Scientist: The binder covers a patch of a DUF4258 domain-containing protein from Clostridia, where a short strand lies beside loops and helices rich in acidic residues.

The target sequence is: MNNEFLKRLKQCLEDGKWRITNHAMKRCDERGIDISDIIEYLPKCEIIETYPKDSRRASCLVLVKDAKKRPIHVVCAFDSEEHTIIVTVYRPTERKWIDERTRRVFDE

The starting design, an 88-residue minibinder, is: QEEEEEDEEEDEELEYMFELVEELYRIMKKLFKGSKKGRELMKKFNRFYQMIQNMYYEKKNPGLLKTLMIQFIFMAFFAIFLFFLENQ

Predicted complex (target, then binder):
Amino acid sequence: MNNEFLKRLKQCLEDGKWRITNHAMKRCDERGIDISDIIEYLPKCEIIETYPKDSRRASCLVLVKDAKKRPIHVVCAFDSEEHTIIVTVYRPTERKWIDERTRRVFDE
Amino acid sequence: QEEEEEDEEEDEELEYMFELVEELYRIMKKLFKGSKKGRELMKKFNRFYQMIQNMYYEKKNPGLLKTLMIQFIFMAFFAIFLFFLENQ
């Protein structure tokens, strides 16, 4: 299941069939994240979480490391035109994450 | 009816041009990944491509979209041509 998502994602990026939402693009600009780093390194990402309850299509939170090995979290899905849609982009913060891939769990 | 036929012809032309934009983008991606100058050039093409894709799928401003795609296509051919000149 995760292998198929990653294989499909890699193919989309290689074929230039990717889109970055205007929202995600704005986040990149605000955070100093170069979209070319996302395009280049997304095919080598690691899946952190899966969100199967999106009714139109499955999505995943993935870990991407840029050229300086800095972690970036990217939410990806696929659209009906077989494009990878980059929905949001952010850097993980210690408030919500123990490390670059482990979400903090709050009891109760 | 005649307005709908003109819109369909325009949509077909835009689709053909967008497919060419996609193909040129894939070619540039392969050609320019091996050098620092090529990667810097691709940073500009990546942003241009992102804008064109969103305009195309949002179905807004078809006249502006056509102009931008023509510009992309000419710039892409020129960049590819210069690449081959430097490697001759």

Colleague: The binder's first helix lies against target residues L13 to W18, while its second crosses W18 and reaches M25, D29 and D34. Every structure and outcome we discuss is computed, not measured.

Scientist: I'm thinking about E58R for the binder. Worth it?

Colleague: Probably not; binding is predicted to fall sharply. E58, on the second helix, only grazes the target's N22, and with arginine there is no reliable pose. Reversing the charge may matter, but so faint a contact doesn't explain the drop.

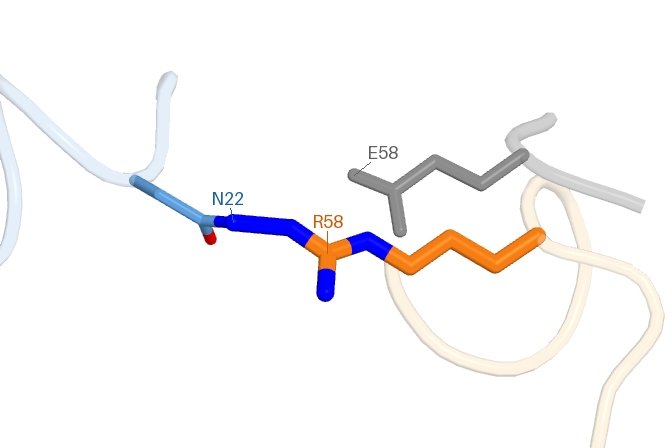
E58R beside target N22, with the old side chain gray, the new one orange and target residues blue. Here and below, any dashes link polar atoms that lie close in one sampled model; the discussion ignores those that don't recur across predictions.

Scientist: Good or bad for binding: N46D?

Colleague: Bad, by prediction. This second-helix position keeps its hydrogen bond to target S36, but binder K29 loses its bond to the backbone of target L13. A neutral amide may suit this spot better, with the target's acidic D34 and D37 nearby.

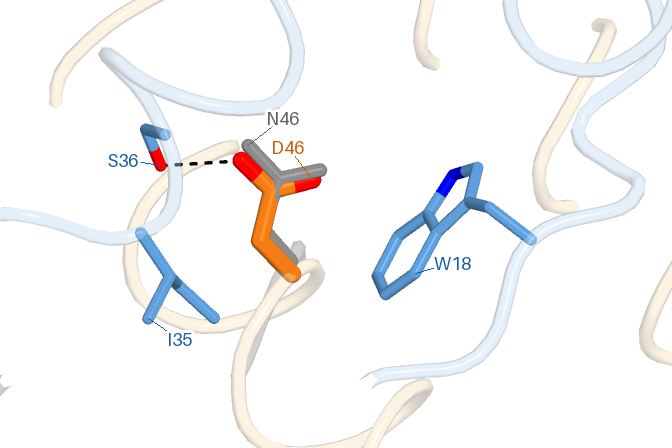
N46D with target W18, I35 and S36.

Scientist: What does E58N do to binding?

Colleague: It weakens predicted binding. Asparagine finds no lasting partner. Binder R39 gains a salt bridge to target E40, but binder R47 leaves target I35 and binder N54 loses its hydrogen bond to target R19. The cost may be indirect.

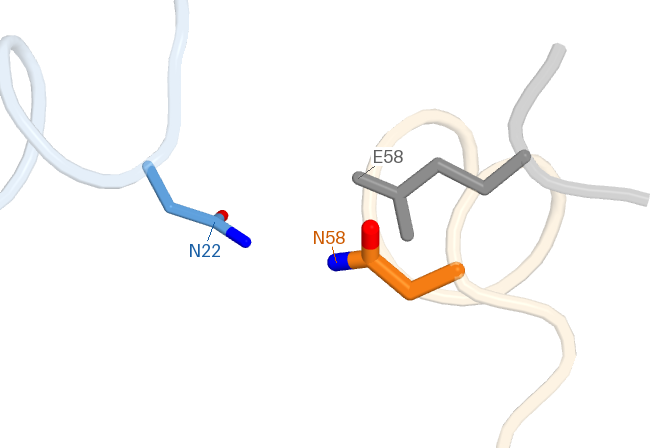
E58N beside target N22.

Scientist: Is K29H worth making?

Colleague: Probably, yes; a gain in binding is predicted. On the first helix, histidine keeps lysine's hydrogen bond to the target's L13 backbone and also rests against target G16. Glycine leaves the backbone exposed, which plausibly suits a flat ring. Binder N46 also settles against target W18, although binder E22, R26 and Y49 lose polar links to target residues 15 to 17. This becomes the running best.

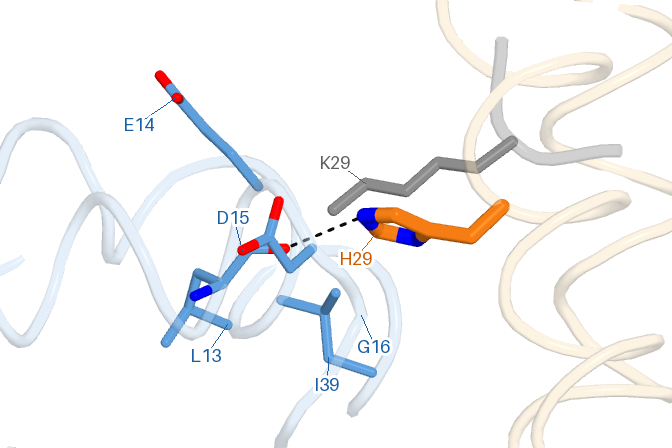
K29H with target L13, E14, D15, G16 and I39.

Scientist: Good or bad: K43R with Q50A?

Colleague: Good, the predictions say. Both are on the second helix. Arginine keeps lysine's salt bridge to target D34 and adds D37, as its broad charged tip can span neighboring carboxylates. Alanine gives up glutamine's hydrogen bonds to the target's I20 backbone and N22, but still nestles against W18 and M25. Binder E58 now hydrogen-bonds to target N22. Neither mutation can take the credit alone, and both join K29H in the running best.

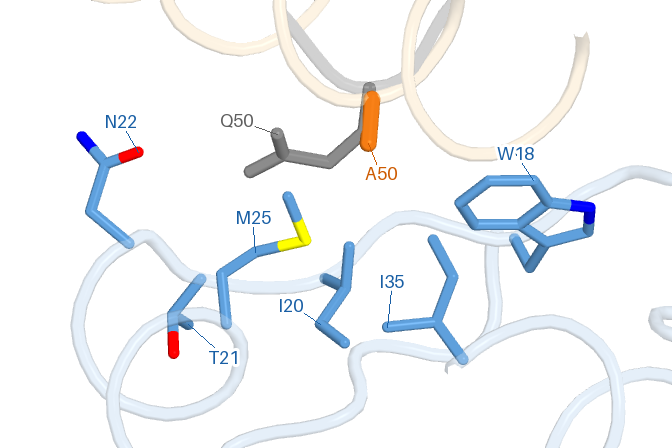
Q50A with target W18, I20, T21, N22, M25 and I35.

Scientist: What do R43Q and E58V do together?

Colleague: They weaken binding in the model. Glutamine touches target S36 but loses the salt bridges to D34 and D37, and valine cannot hydrogen-bond to target N22. Either loss could be responsible.

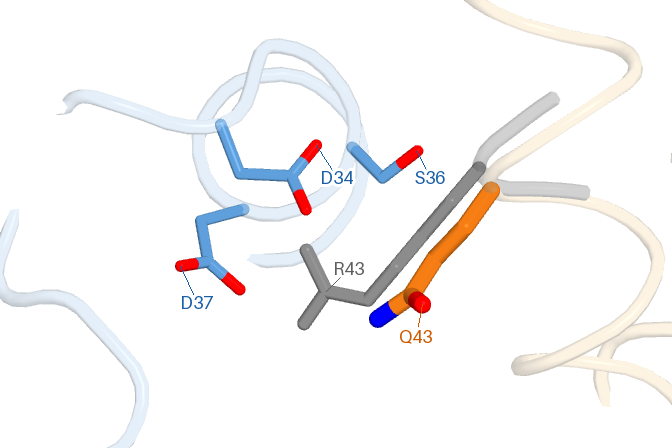
R43Q with target D34, S36 and D37.

Scientist: Would N46Y be worth it?

Colleague: Probably not; binding is expected to fall. In the running best, asparagine fits against target W18, I35 and I39 while hydrogen-bonding to S36. Tyrosine lies against S36 and I39 without that bond, and binder H29 and A50 lose touch with target G16 and M25, respectively. The ring may be too bulky here.

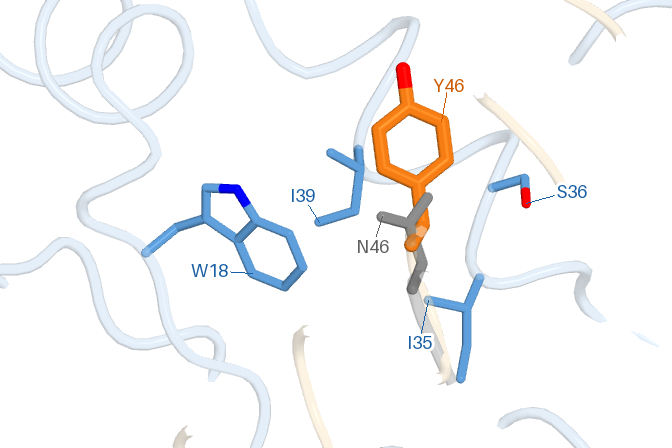
N46Y with target W18, I35, S36 and I39.

Scientist: Good or bad for binding: K59G?

Colleague: Neither, as modelled. This position is in a binder loop, and neither residue holds a contact with the target. The running best keeps its lysine.

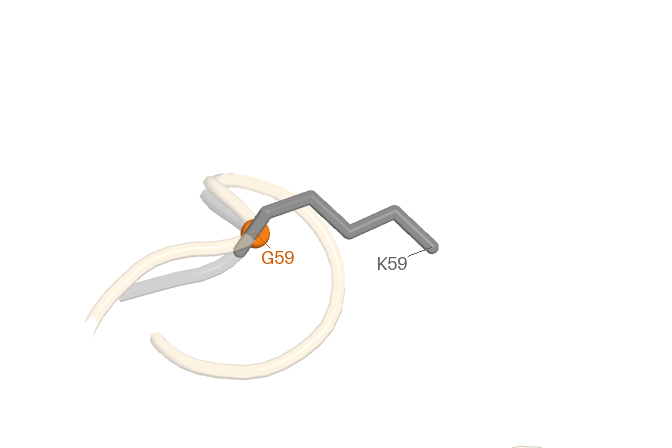
K59G, with no target residue close enough to draw.

Scientist: What does N46Y do when paired with Y49F?

Colleague: The pair greatly weakens predicted binding. Y46 again lacks the hydrogen bond to target S36. F49, on the same helix, leans on target W18 just as tyrosine does. The drop is larger than with N46Y alone, hinting that the Y49 hydroxyl matters, though its contacts don't show why.

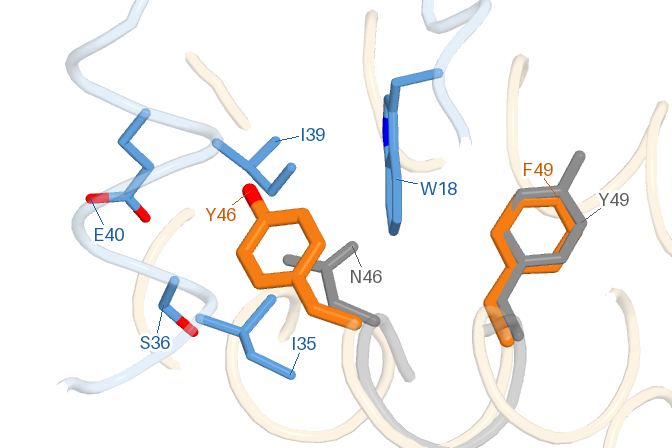
N46Y and Y49F with target W18, I35, S36, I39 and E40.

Scientist: I'm thinking about D11K with L20I. Worth it?

Colleague: Not for binding; no change is expected. Both sit on the first helix without engaging the target, before or after. Neither is carried forward.

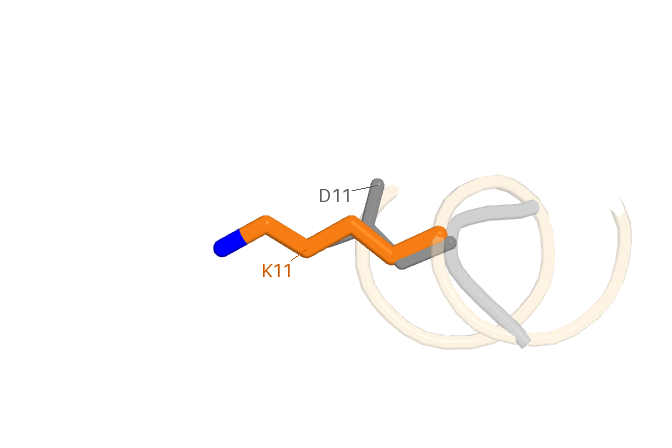
D11K, with no target residue close enough to draw.

Scientist: Good or bad: R43I with A50V?

Colleague: Bad, with a large predicted loss. Isoleucine cannot pair with target D34 and D37, and makes no lasting contact. Valine touches target I20 instead of W18 and M25. Binder Y25 and H29 also lose their hydrogen bonds to the target. Lost charge, crowding by valine, or both may unsettle the interface.

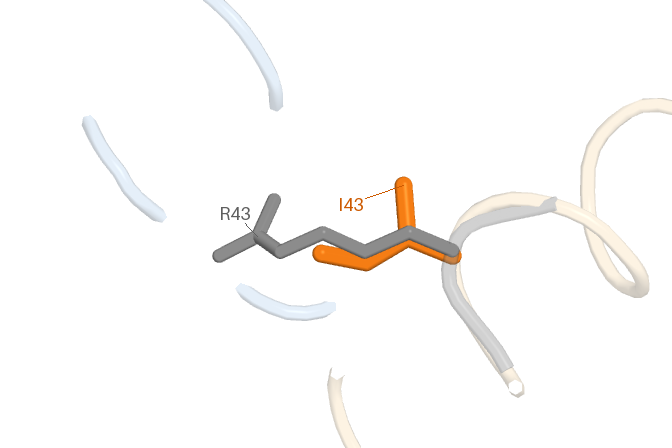
R43I, with the old binder laid onto the new pose and no target residue close enough to draw.

Scientist: What do E22I and Y25R do to binding?

Colleague: They weaken it markedly in the prediction. On the first helix, isoleucine picks up target G16, where glutamate only brushed H83. Tyrosine covers target G16 and W18 and hydrogen-bonds to W18; arginine merely lies against W18. Binder H29 also loses its hold on target L13 and G16. I suspect the missing aromatic ring, but this round can't separate the mutations.

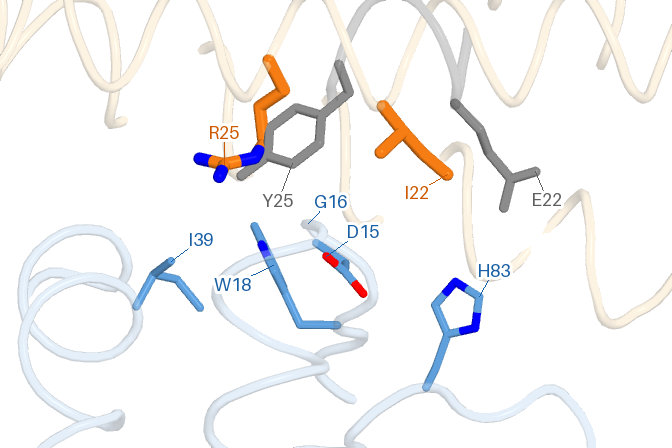
E22I and Y25R with target D15, G16, W18, I39 and H83.

Scientist: Are R26E and A50S worth making?

Colleague: Probably not; a steep fall in binding is predicted, and the binder shifts position. R26, on the first helix, only skims target D15, G16 and K17, whereas glutamate forms a salt bridge with target K96, outside the original patch. Serine loses alanine's contacts with target W18 and M25. Either mutation could drive the shift.

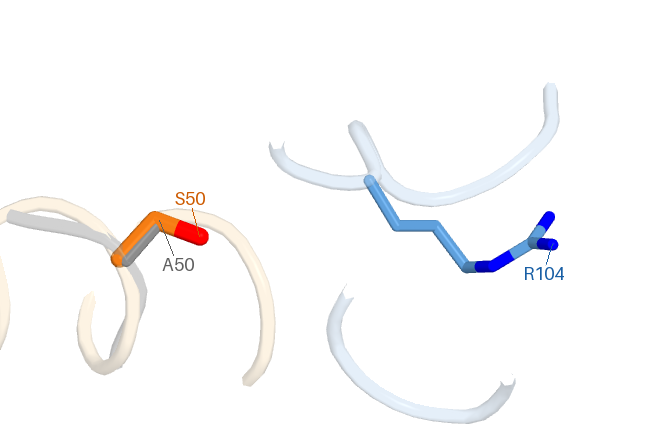
A50S with target R104, the old binder laid onto the new pose.

Scientist: Good or bad for binding: N46Q with R47K?

Colleague: Very bad, by prediction, although both are conservative mutations. Glutamine keeps target W18 and the hydrogen bond to S36, but loses I35 and I39. Next along the helix, lysine touches target I35 and gives up arginine's contact with M25 and salt bridge to D29. Side-chain length and shape seem to matter at one or both positions.

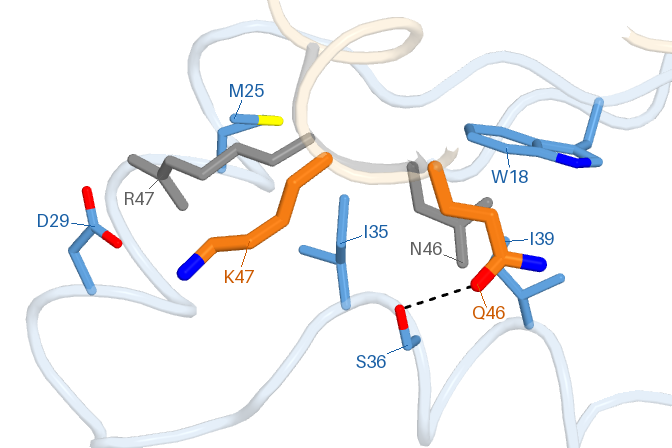
N46Q and R47K with target W18, M25, D29, I35, S36 and I39.

Scientist: What does Y57W do to binding?

Colleague: Nothing notable; predicted binding holds steady. Late in the second helix, either ring rests against target R19, so the larger one seems to add little. The running best keeps tyrosine.

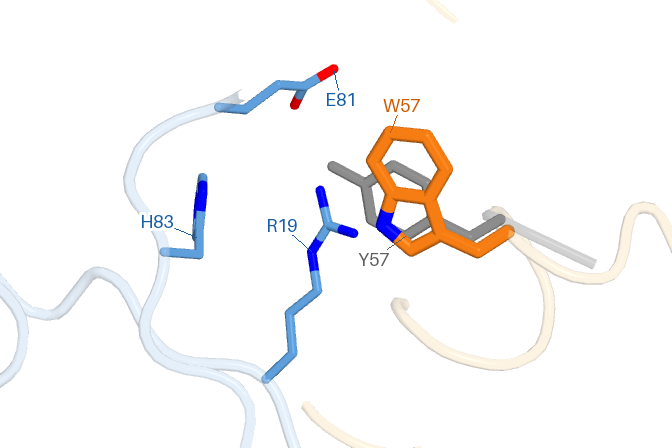
Y57W with target R19, E81 and H83.

Scientist: And is H29T worth it?

Colleague: Probably not; binding is predicted to drop a long way. Threonine loses both the hydrogen bond to the target's L13 backbone and the contact with G16. It is probably too short, since lysine and histidine both reach that backbone.

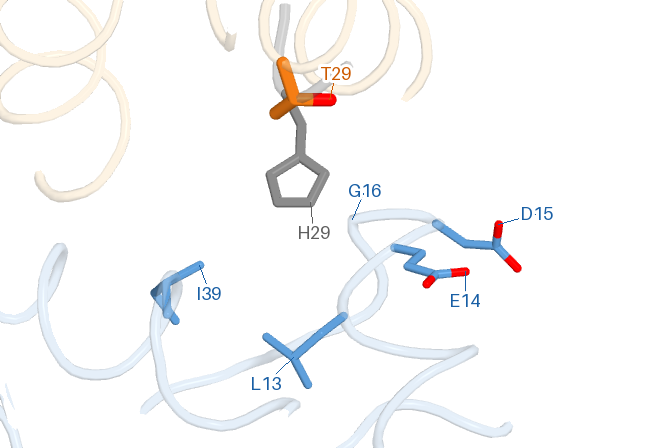
H29T with target L13, E14, D15, G16 and I39.

Scientist: So which design is best overall?

Colleague: The one carrying K29H, K43R and Q50A. It is predicted to bind far better than the start, with a confidently modelled interface.

Its sequence is: QEEEEEDEEEDEELEYMFELVEELYRIMHKLFKGSKKGRELMRKFNRFYAMIQNMYYEKKNPGLLKTLMIQFIFMAFFAIFLFFLENQ

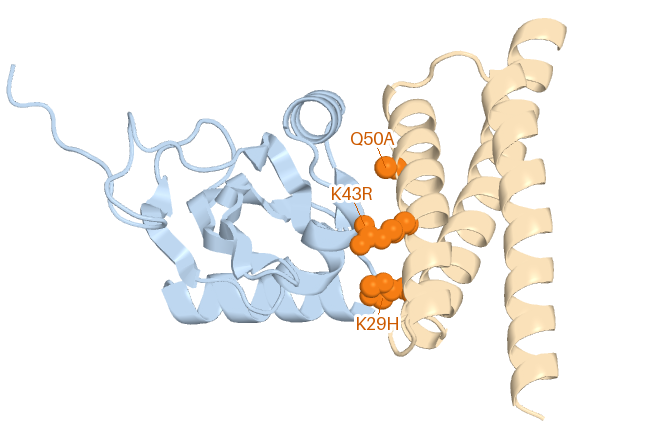
The final complex, with the target pale blue, the binder pale orange and side chains that differ from the start as orange spheres.

Scientist: What does this target want from a binder?

Colleague: The predictions favor surrounding target W18 with aromatic residues at binder positions 25 and 49, a compact neutral asparagine at 46 and a small alanine at 50. They favor histidine at binder position 29 to reach the target's L13 backbone and G16. Binder arginines at 39, 43 and 47 meet the acidic side of the target, pairing with E40, with D34 and D37, and with D29, respectively. Binder Q53 and N54 hydrogen-bond to the target strand's backbone, an aromatic ring at 57 rests on target R19, and glutamate at 58 reaches target N22.

The predictions disfavor charge or bulk at binder position 46, threonine at 29, and arginine or asparagine at 58. They also argue against replacing binder Y25, R43, R47, Y49 or A50, though that evidence comes from paired mutations. The mutations tried away from the interface leave predicted binding about the same.